# Reshaping a Minibinder for a YqgF/RNase H-like Domain

An arginine projects from one of the target's helices, placing a positive charge beside a greasy stretch of leucine, methionine, isoleucine and proline. This is the site our binder faces on a YqgF/RNase H-like domain-containing protein from the Terrabacteria group.

The target sequence: MNSTCIVAVDPGRAKCGVAVLSATGQVLHQDIIPTEMVGETVDMLMRQHGARSIVIGRGTAADAVMDRLIEFRERSQIITVTERNTTLLARRRYWQDHAPGCLTLLLPAGMRIPPRAVDDYAAIIIGERYLHSNGEQ

The starting minibinder, 65 residues long: SKLKKLKIKRLIYELMYITAKKQLSQYVKNNPDISEEEIIYKQSFIKKILNMVFFLDYLIKKEEQ

This is the structural model for those sequences.
């Protein structure tokens, strides 16, 4: 059975994006959480969804987030993925899920700034990168 | 009809300016990790919109003569 979920994390100093993706890339959960809660939250999500792997983006806050994760999970369960253009793709994904209002549509697509943080969408992009890389094998 | 078209275009650019400025202001306030490079890039775009508003004001005044 190829039904194992993953938990993806967009690390940050103050807040983290978290997402749960199925093996086929379906988003089952997404949230933005305080960084100090990342260990407990990821552990809980892994238990709830039967996930066995954590995928974390490689950023400036990644080491601190890694330290919190290993309090709950084995390092062998944690995979690092390159963070290239994640913010841009996260904003693009936000607008796909949330149709822009008429005033926002006056702006070029690349200049439309979401009304909230999109760290949850960044986590989704990170998880998708991992799944696509492994699917190519 | 020419003057009316200029006034509509000016209104559109003014709305673009107000919207882009509000979005950037909110984003900067809510995102302490944002790079200065990204802020400067977005500000340059907003400045171009404002310059277009000024240019349209000039054209409207010439047309009203």

Every structure here is computed, and so is every gain, loss or tie; none is measured.

That arginine is the target's R91, and at the outset it meets the binder's Y27 and E38. Along the binder's first helix, L15, M16, T19 and A20 cover the target's L103, L106 and L107. From the second helix, Y41, K42 and F45 reach the target loop running from L107 to I113. Each step mutates the baseline, meaning the best design so far, and is judged against it.

## Y27->W

Is the Y27->W variant going to bind the target worse? No, it is predicted to bind better, and it becomes the baseline.

In the binder's first helix, Y27 hydrogen-bonds to the target's R91 and lies against both R91 and I113. Tryptophan gives up the hydrogen bond and keeps both packing partners. Its larger ring may cover them more effectively, and the bond to R91 appears dispensable.

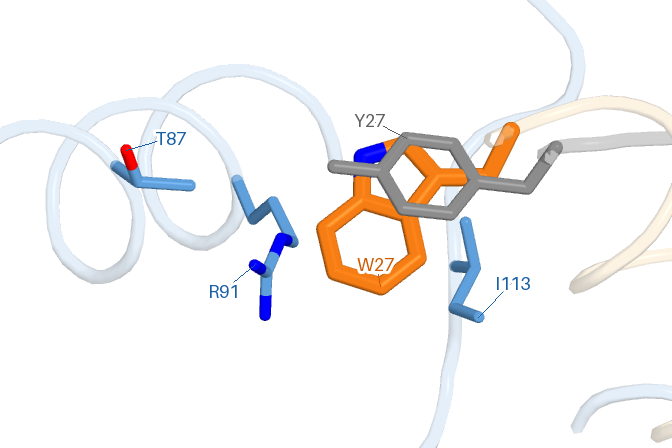
Y27->W, with the old side chain in gray, the new one in orange, and the target's T87, R91 and I113 in blue. Dashes in these pictures mark polar contacts in a single prediction; only those that persist from model to model count as bonds in the text.

## P32->D

Where does P32->D stand relative to the baseline? Level with it in predicted binding, so proline stays.

In the binder loop between the helices, P32 only grazes the target's R13, A14 and K15. Aspartate forms a salt bridge with K15. An exposed charge pair competes with water, and removing proline can loosen a loop, either of which might explain why the new bridge brings no gain.

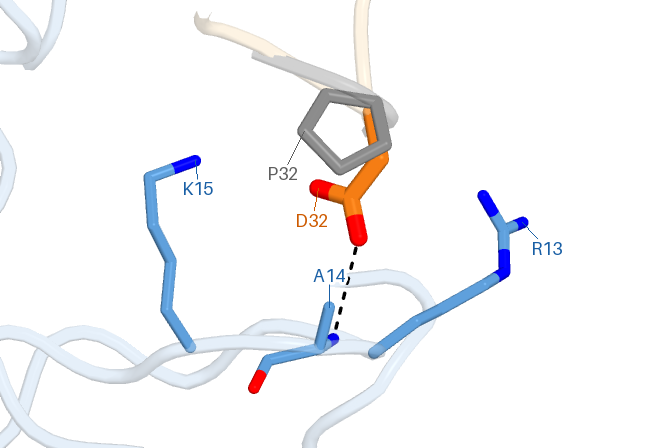
P32->D beside the target's R13, A14 and K15.

## Y41->F

Would you rate Y41->F as positive, negative or null for affinity? Null, the prediction says, and we keep tyrosine.

Either ring at this second-helix position rests on the target's M111. The two differ only by a hydroxyl group, which seems to contribute little here.

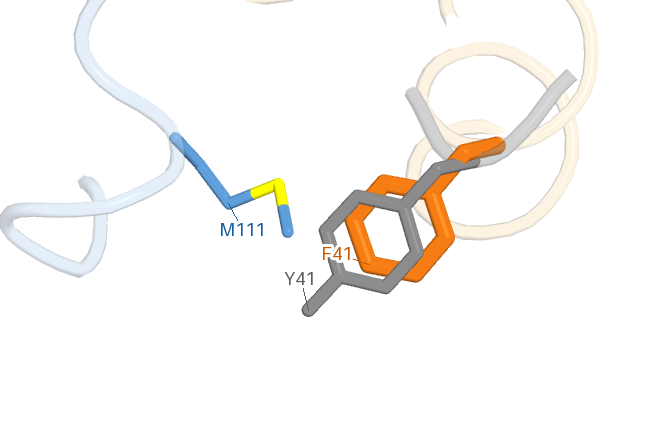
Y41->F next to the target's M111.

## Q23->L

Should we worry that Q23->L might wreck binding? Yes, binding is predicted to worsen greatly, and the mutation is dropped.

From the binder's first helix, Q23 hydrogen-bonds to the target's T104 and to the backbone of I113, while also packing against I113. Leucine's side chain can make neither bond, and the variant cannot be placed reliably on the target. It plausibly removes a polar anchor without supplying enough in exchange.

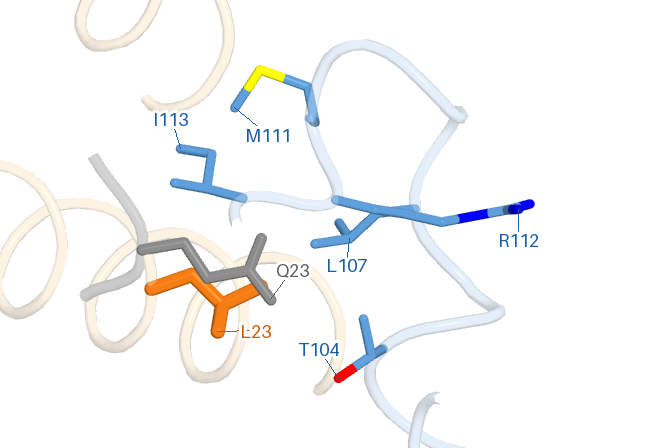
Q23->L among the target's T104, L107, M111, R112 and I113.

## N30->D + N31->A

How would you characterise the outcome of N30->D + N31->A? Predicted binding is impaired, so both asparagines remain.

At the end of the binder's first helix, N30 hydrogen-bonds to the backbone of the target's P115 and touches A117. Its loop neighbour N31 only skims the target's K15, A117 and D119. The double mutant has no dependable bound arrangement. Aspartate cannot donate a hydrogen bond as asparagine does, which may matter, but this step cannot separate the two mutations.

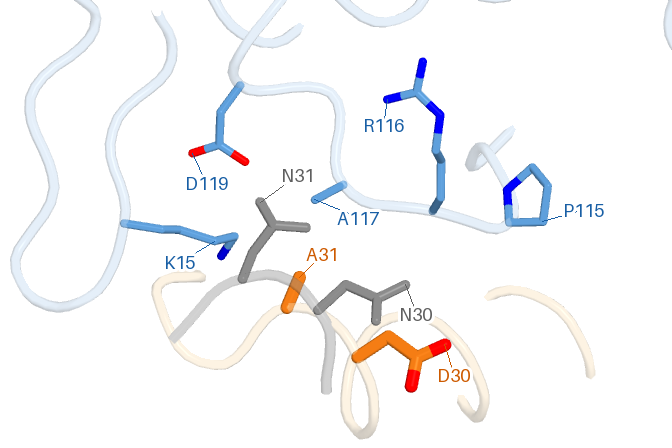
N30->D + N31->A with the target's K15, P115, R116, A117 and D119.

## D33->I

Will the D33->I variant bind the target worse? Yes, far worse in the prediction, and the baseline stands.

The binder's loop residue D33 lies against the target's R13 and forms a salt bridge with it. Isoleucine puts a branched hydrocarbon where that negative charge sits, and the binder's placement becomes uncertain. Loss of the charge pair is a reasonable suspect, as is a change in the loop's shape.

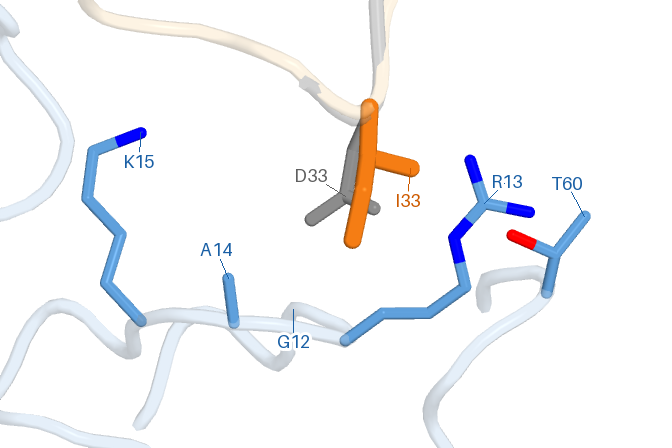
D33->I, overlaid on the earlier design's pose, near the target's G12, R13, A14, K15 and T60.

## M16->F

Where would you place M16->F against the baseline? Far behind in predicted binding, so it is set aside.

M16, in the binder's first helix, nestles against the target's L106 and L107. With phenylalanine, no convincing complex emerges. Both side chains are hydrophobic, so shape is the likelier issue: methionine can bend around the leucines in ways a rigid ring cannot.

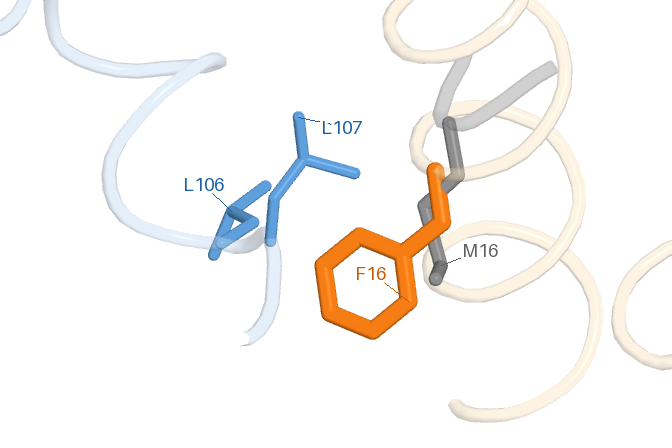
M16->F beside the target's L106 and L107.

## N31->E

Is N31->E positive, negative or null for affinity? Positive, by the computed estimate, and it joins W27 in the baseline.

In the binder's loop, N31 has only glancing contact with the target's K15, A117 and D119. Glutamate is longer and negatively charged, and it forms a salt bridge with K15. It also approaches the like charge of D119, but the attraction apparently outweighs that cost. Recall that P32->D reaches the same lysine without benefit, which suggests that the position supplying a charge matters.

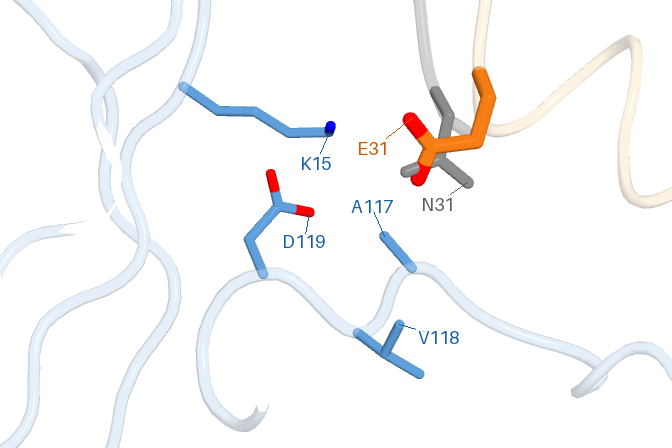
N31->E with the target's K15, A117, V118 and D119.

## K42->Y

Is there reason to fear for binding with K42->Y? No, it is expected to enhance binding, and we carry it forward.

K42, in the binder's second helix, packs against the target's M111 and I113 and hydrogen-bonds to the backbone of G110, but it holds a positive charge near R91. Tyrosine keeps the packing, bonds to the backbone of M111 instead, and is neutral. Relief of repulsion and a ring suited to the greasy loop may both help. New contacts also appear elsewhere, with the binder's L15, T19 and P32 meeting the target's L106, L107 and K15, respectively.

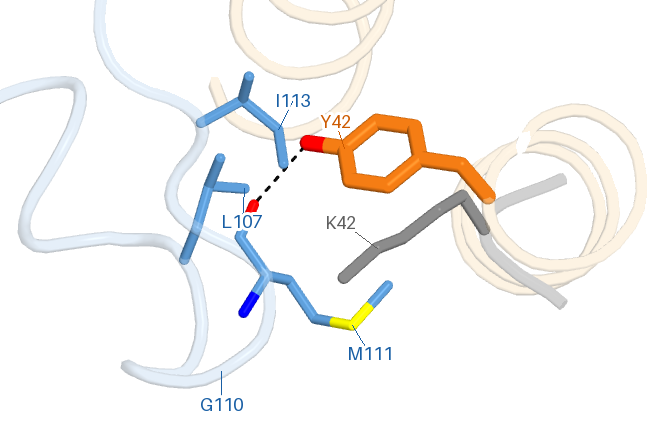
K42->Y alongside the target's L107, G110, M111 and I113.

## Q23->F

How should we describe binding after Q23->F? Essentially unchanged in the prediction, so glutamine stays.

The binder loses its hydrogen bonds to the target's T104 and I113, while the ring spreads over T104, L107, R112 and I113. Elsewhere, binder L15 leaves target L106, and binder P32 leaves target A14. Leucine also lacks those hydrogen bonds and fares far worse, so broad aromatic packing may compensate where a smaller hydrocarbon cannot.

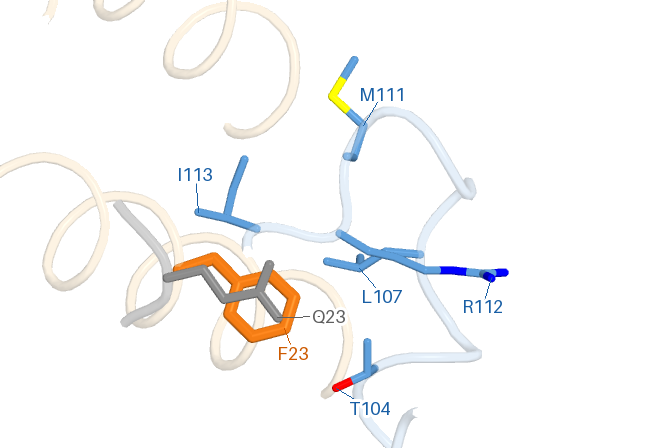
Q23->F among the target's T104, L107, M111, R112 and I113.

## A20->N

Is the A20->N variant going to bind less well? Yes, predicted binding is much worse, and alanine is retained.

The methyl group of A20, on the binder's first helix, sits directly against the target's L107. The asparagine variant yields no trustworthy pose. A larger, polar side chain probably crowds this close contact, and leucine's side chain offers an amide no hydrogen-bonding partner.

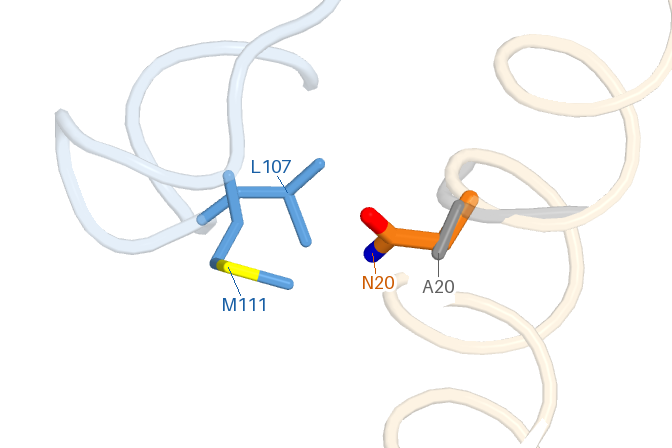
A20->N, overlaid on the earlier design's pose, with the target's L107 and M111.

## N30->Q

Can you tell where N30->Q stands relative to the baseline? About level in modelled binding, so it is not adopted.

In the current baseline, binder N30 bonds to the backbone of the target's P115 and leans on R116. Glutamine, one carbon longer, still leans on R116 but bonds to the backbones of P114 and R116. Meanwhile the binder's L15, P32 and D33 lose contacts with the target's L106, A14 and R13 backbone, respectively. The gains and losses may simply cancel.

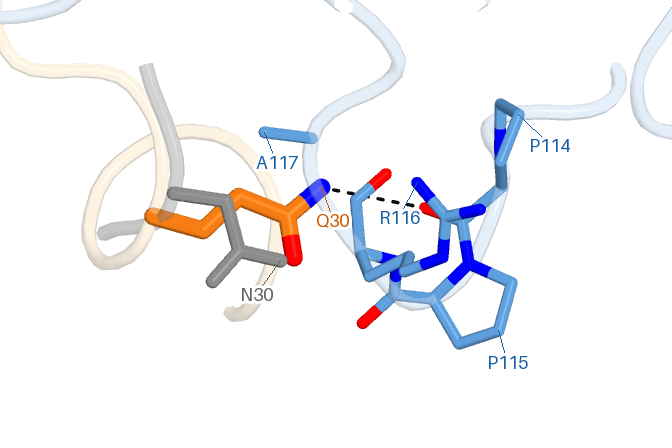
N30->Q along the target's P114, P115, R116 and A117.

## M16->K

Would you call M16->K positive, negative or null for affinity? Most likely null, as computed, and methionine remains.

Lysine preserves the packing against the target's L106 and L107 and adds a hydrogen bond to the L106 backbone, although the binder's L15 loses touch with L106. Like methionine, and unlike phenylalanine, lysine is long, unbranched and flexible. Its hydrocarbon stem can apparently do the same job despite the charged tip.

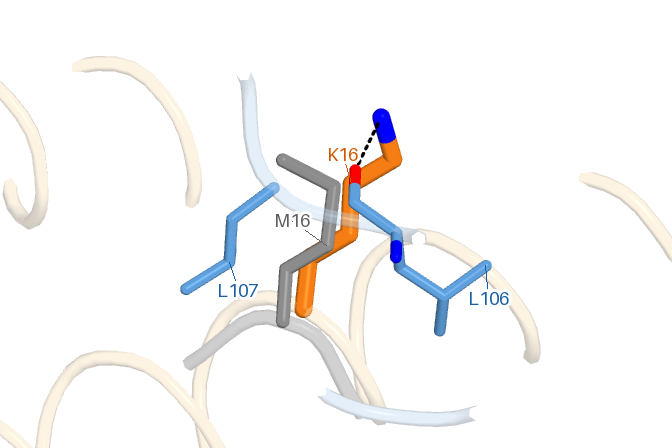
M16->K beside the target's L106 and L107.

## Q26->I + Y41->K

Should Q26->I + Y41->K make us anxious about binding? No, the pair is predicted to leave it about the same, and the baseline holds.

In the binder's first helix, isoleucine turns Q26's faint contact with the target's P115 into proper packing. In the second, lysine gives up Y41's contact with target M111 and finds no lasting partner. Binder W27 also parts from target R91, and binder P32 from target A14 and K15. One mutation might offset the other, or both might matter little.

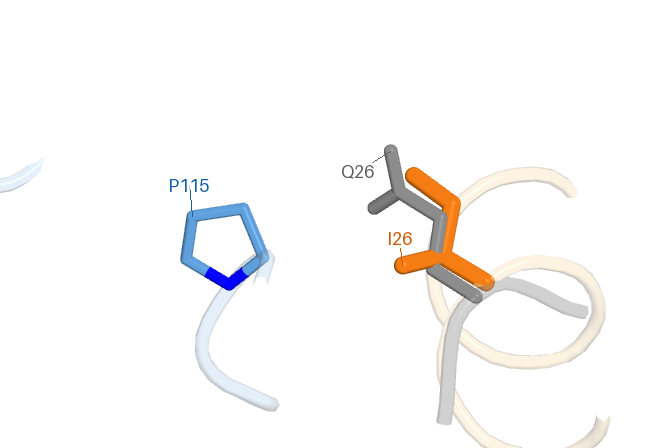
Q26->I, one of the paired mutations, next to the target's P115.

## E38->Q + F45->Y

What is the binding outcome of E38->Q + F45->Y? Predicted binding is roughly unchanged, and neither mutation is kept.

Both lie in the binder's second helix. E38 only brushes the target's T87 and R91 in this baseline, and glutamine makes no consistent contact. Tyrosine at position 45 covers the target's L107, P108 and M111 just as phenylalanine does. Binder L15 slips off target L106, but otherwise little changes, which fits the tie.

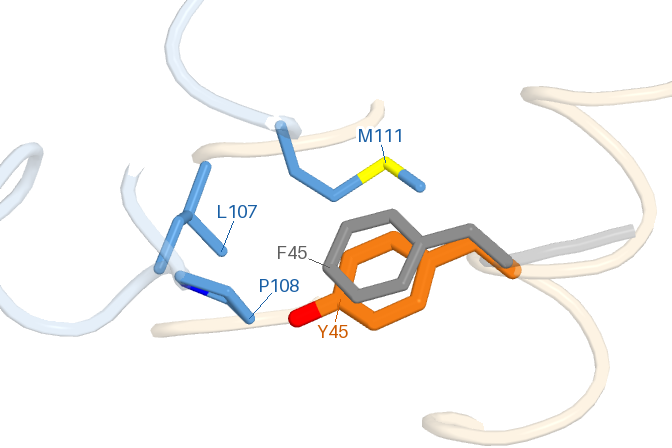
F45->Y, one of the paired mutations, with the target's L107, P108 and M111.

## K5->R + W27->M

Will the K5->R + W27->M variant bind the target worse? No, it is predicted to bind better, and both mutations enter the baseline.

Position 5, early in the binder's first helix, has no stable target contact as lysine or arginine. At position 27, methionine keeps tryptophan's contact with the target's I113 but leaves R91, which now forms salt bridges with the binder's E31 and E38. E31 gives up its bridge to target K15 and escapes the like charge of D119, while binder L15 loses target L106.

Perhaps the slimmer methionine gives the glutamates access to the arginine. Since neither mutation is tried alone, however, the gain belongs to the pair.

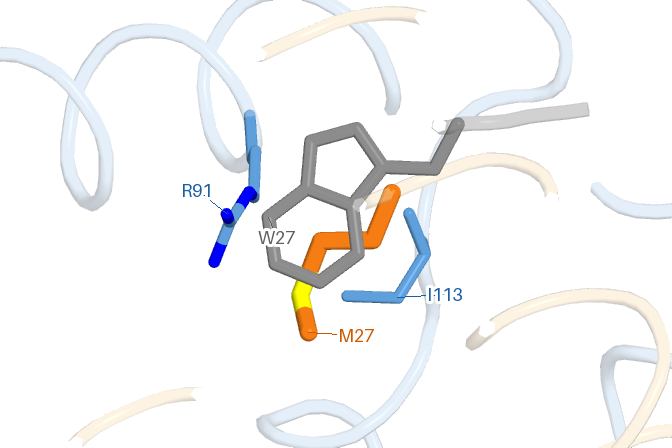
W27->M, one of the paired mutations, with the target's R91 and I113.

## Q26->T

Where does Q26->T fall relative to the baseline? Level with it for predicted binding, so glutamine stays.

The binder's Q26 now rests against the target's P115, and threonine does the same. This contact seems undemanding, since a shorter, branched side chain serves about equally well.

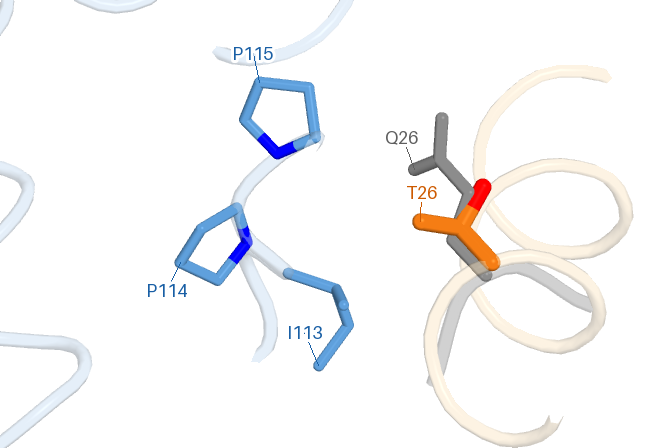
Q26->T near the target's I113, P114 and P115.

## M16->V

How would you rate M16->V for affinity: positive, negative or null? Strongly negative in the prediction, and it is discarded.

Where the binder's methionine spans the target's L106 and L107, valine leaves us without a credible bound structure. It is short and branches near the backbone, so it may fail to reach the leucines, and it is also less comfortable in a helix. Taken with the phenylalanine and lysine results, this suggests that position 16 needs both length and flexibility.

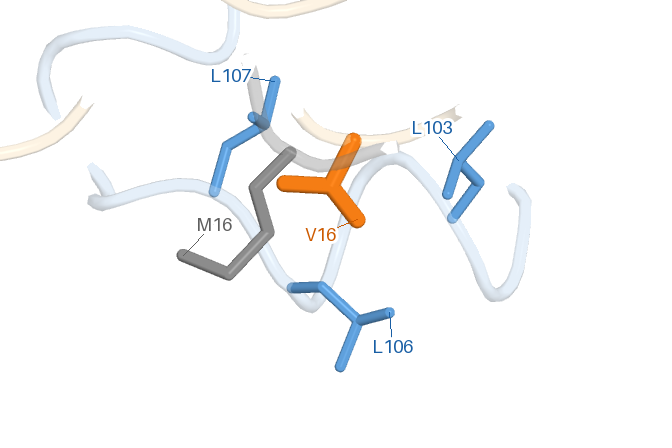
M16->V beside the target's L103, L106 and L107.

## Y42->R

Should we be concerned that Y42->R might harm binding? Yes, binding is predicted to worsen, and tyrosine remains.

Arginine keeps the hydrogen bond to the target's M111 backbone, adds one to the G110 backbone and still touches I113. However, it loses the packing on M111 and returns a positive charge to the neighbourhood of R91. Binder T19 also loses target L107. Both lysine and arginine trail tyrosine here, which makes charge repulsion a plausible shared cause.

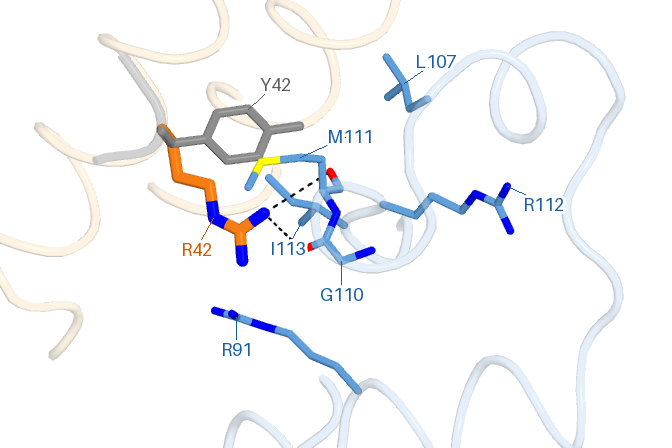
Y42->R among the target's R91, L107, G110, M111, R112 and I113.

## K5->R + Y27->M + N31->E + K42->Y

The best design overall carries these four mutations, with position 27 reaching methionine by way of tryptophan. It is predicted to bind far better than the starting design, and its interface is modelled with confidence.

Its sequence: SKLKRLKIKRLIYELMYITAKKQLSQMVKNEPDISEEEIIYYQSFIKKILNMVFFLDYLIKKEEQ

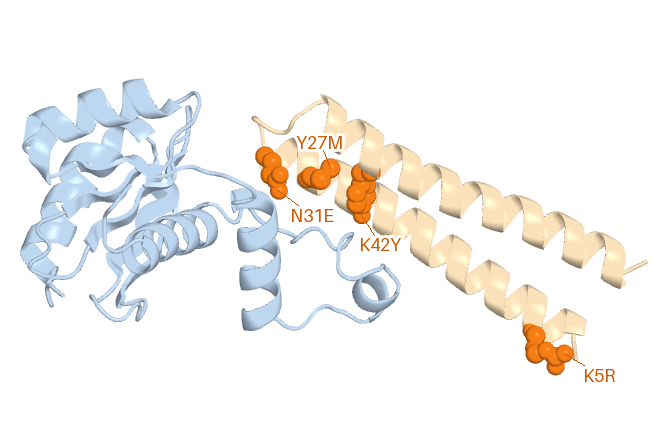
The whole final complex, with the target in pale blue, the binder in pale orange, and the side chains that differ from the start as orange spheres.

## What does this target want from a binder?

Over the target's L103, L106 and L107, the predictions favor a closely fitted, mostly nonpolar helix face made of binder positions 15, 16, 19 and 20. Position 16 does best with a long, flexible chain such as methionine or lysine, and poorly with phenylalanine or valine. At position 20, small alanine is strongly preferred to asparagine.

Around the target's M111 and I113, they favor packing combined with hydrogen bonds to the loop's backbone. Binder position 23 takes glutamine or a broad phenylalanine ring, while leucine is one to avoid. Position 42 prefers tyrosine, position 27 keeps a hydrophobic contact with I113, and position 45 holds an aromatic ring in every design tried. Positions 26 and 41 look more forgiving, and position 30 accepts either amide.

Finally, the predictions favor well-placed negative charge facing the target's basic residues. Glutamate helps at binder position 31, and replacing D33 with isoleucine is costly when tried, although D33 is not among the final design's contacts. Near the target's R91, the favored arrangement keeps positive charge out of binder position 42 and lets the binder's E31 and E38 pair with the arginine.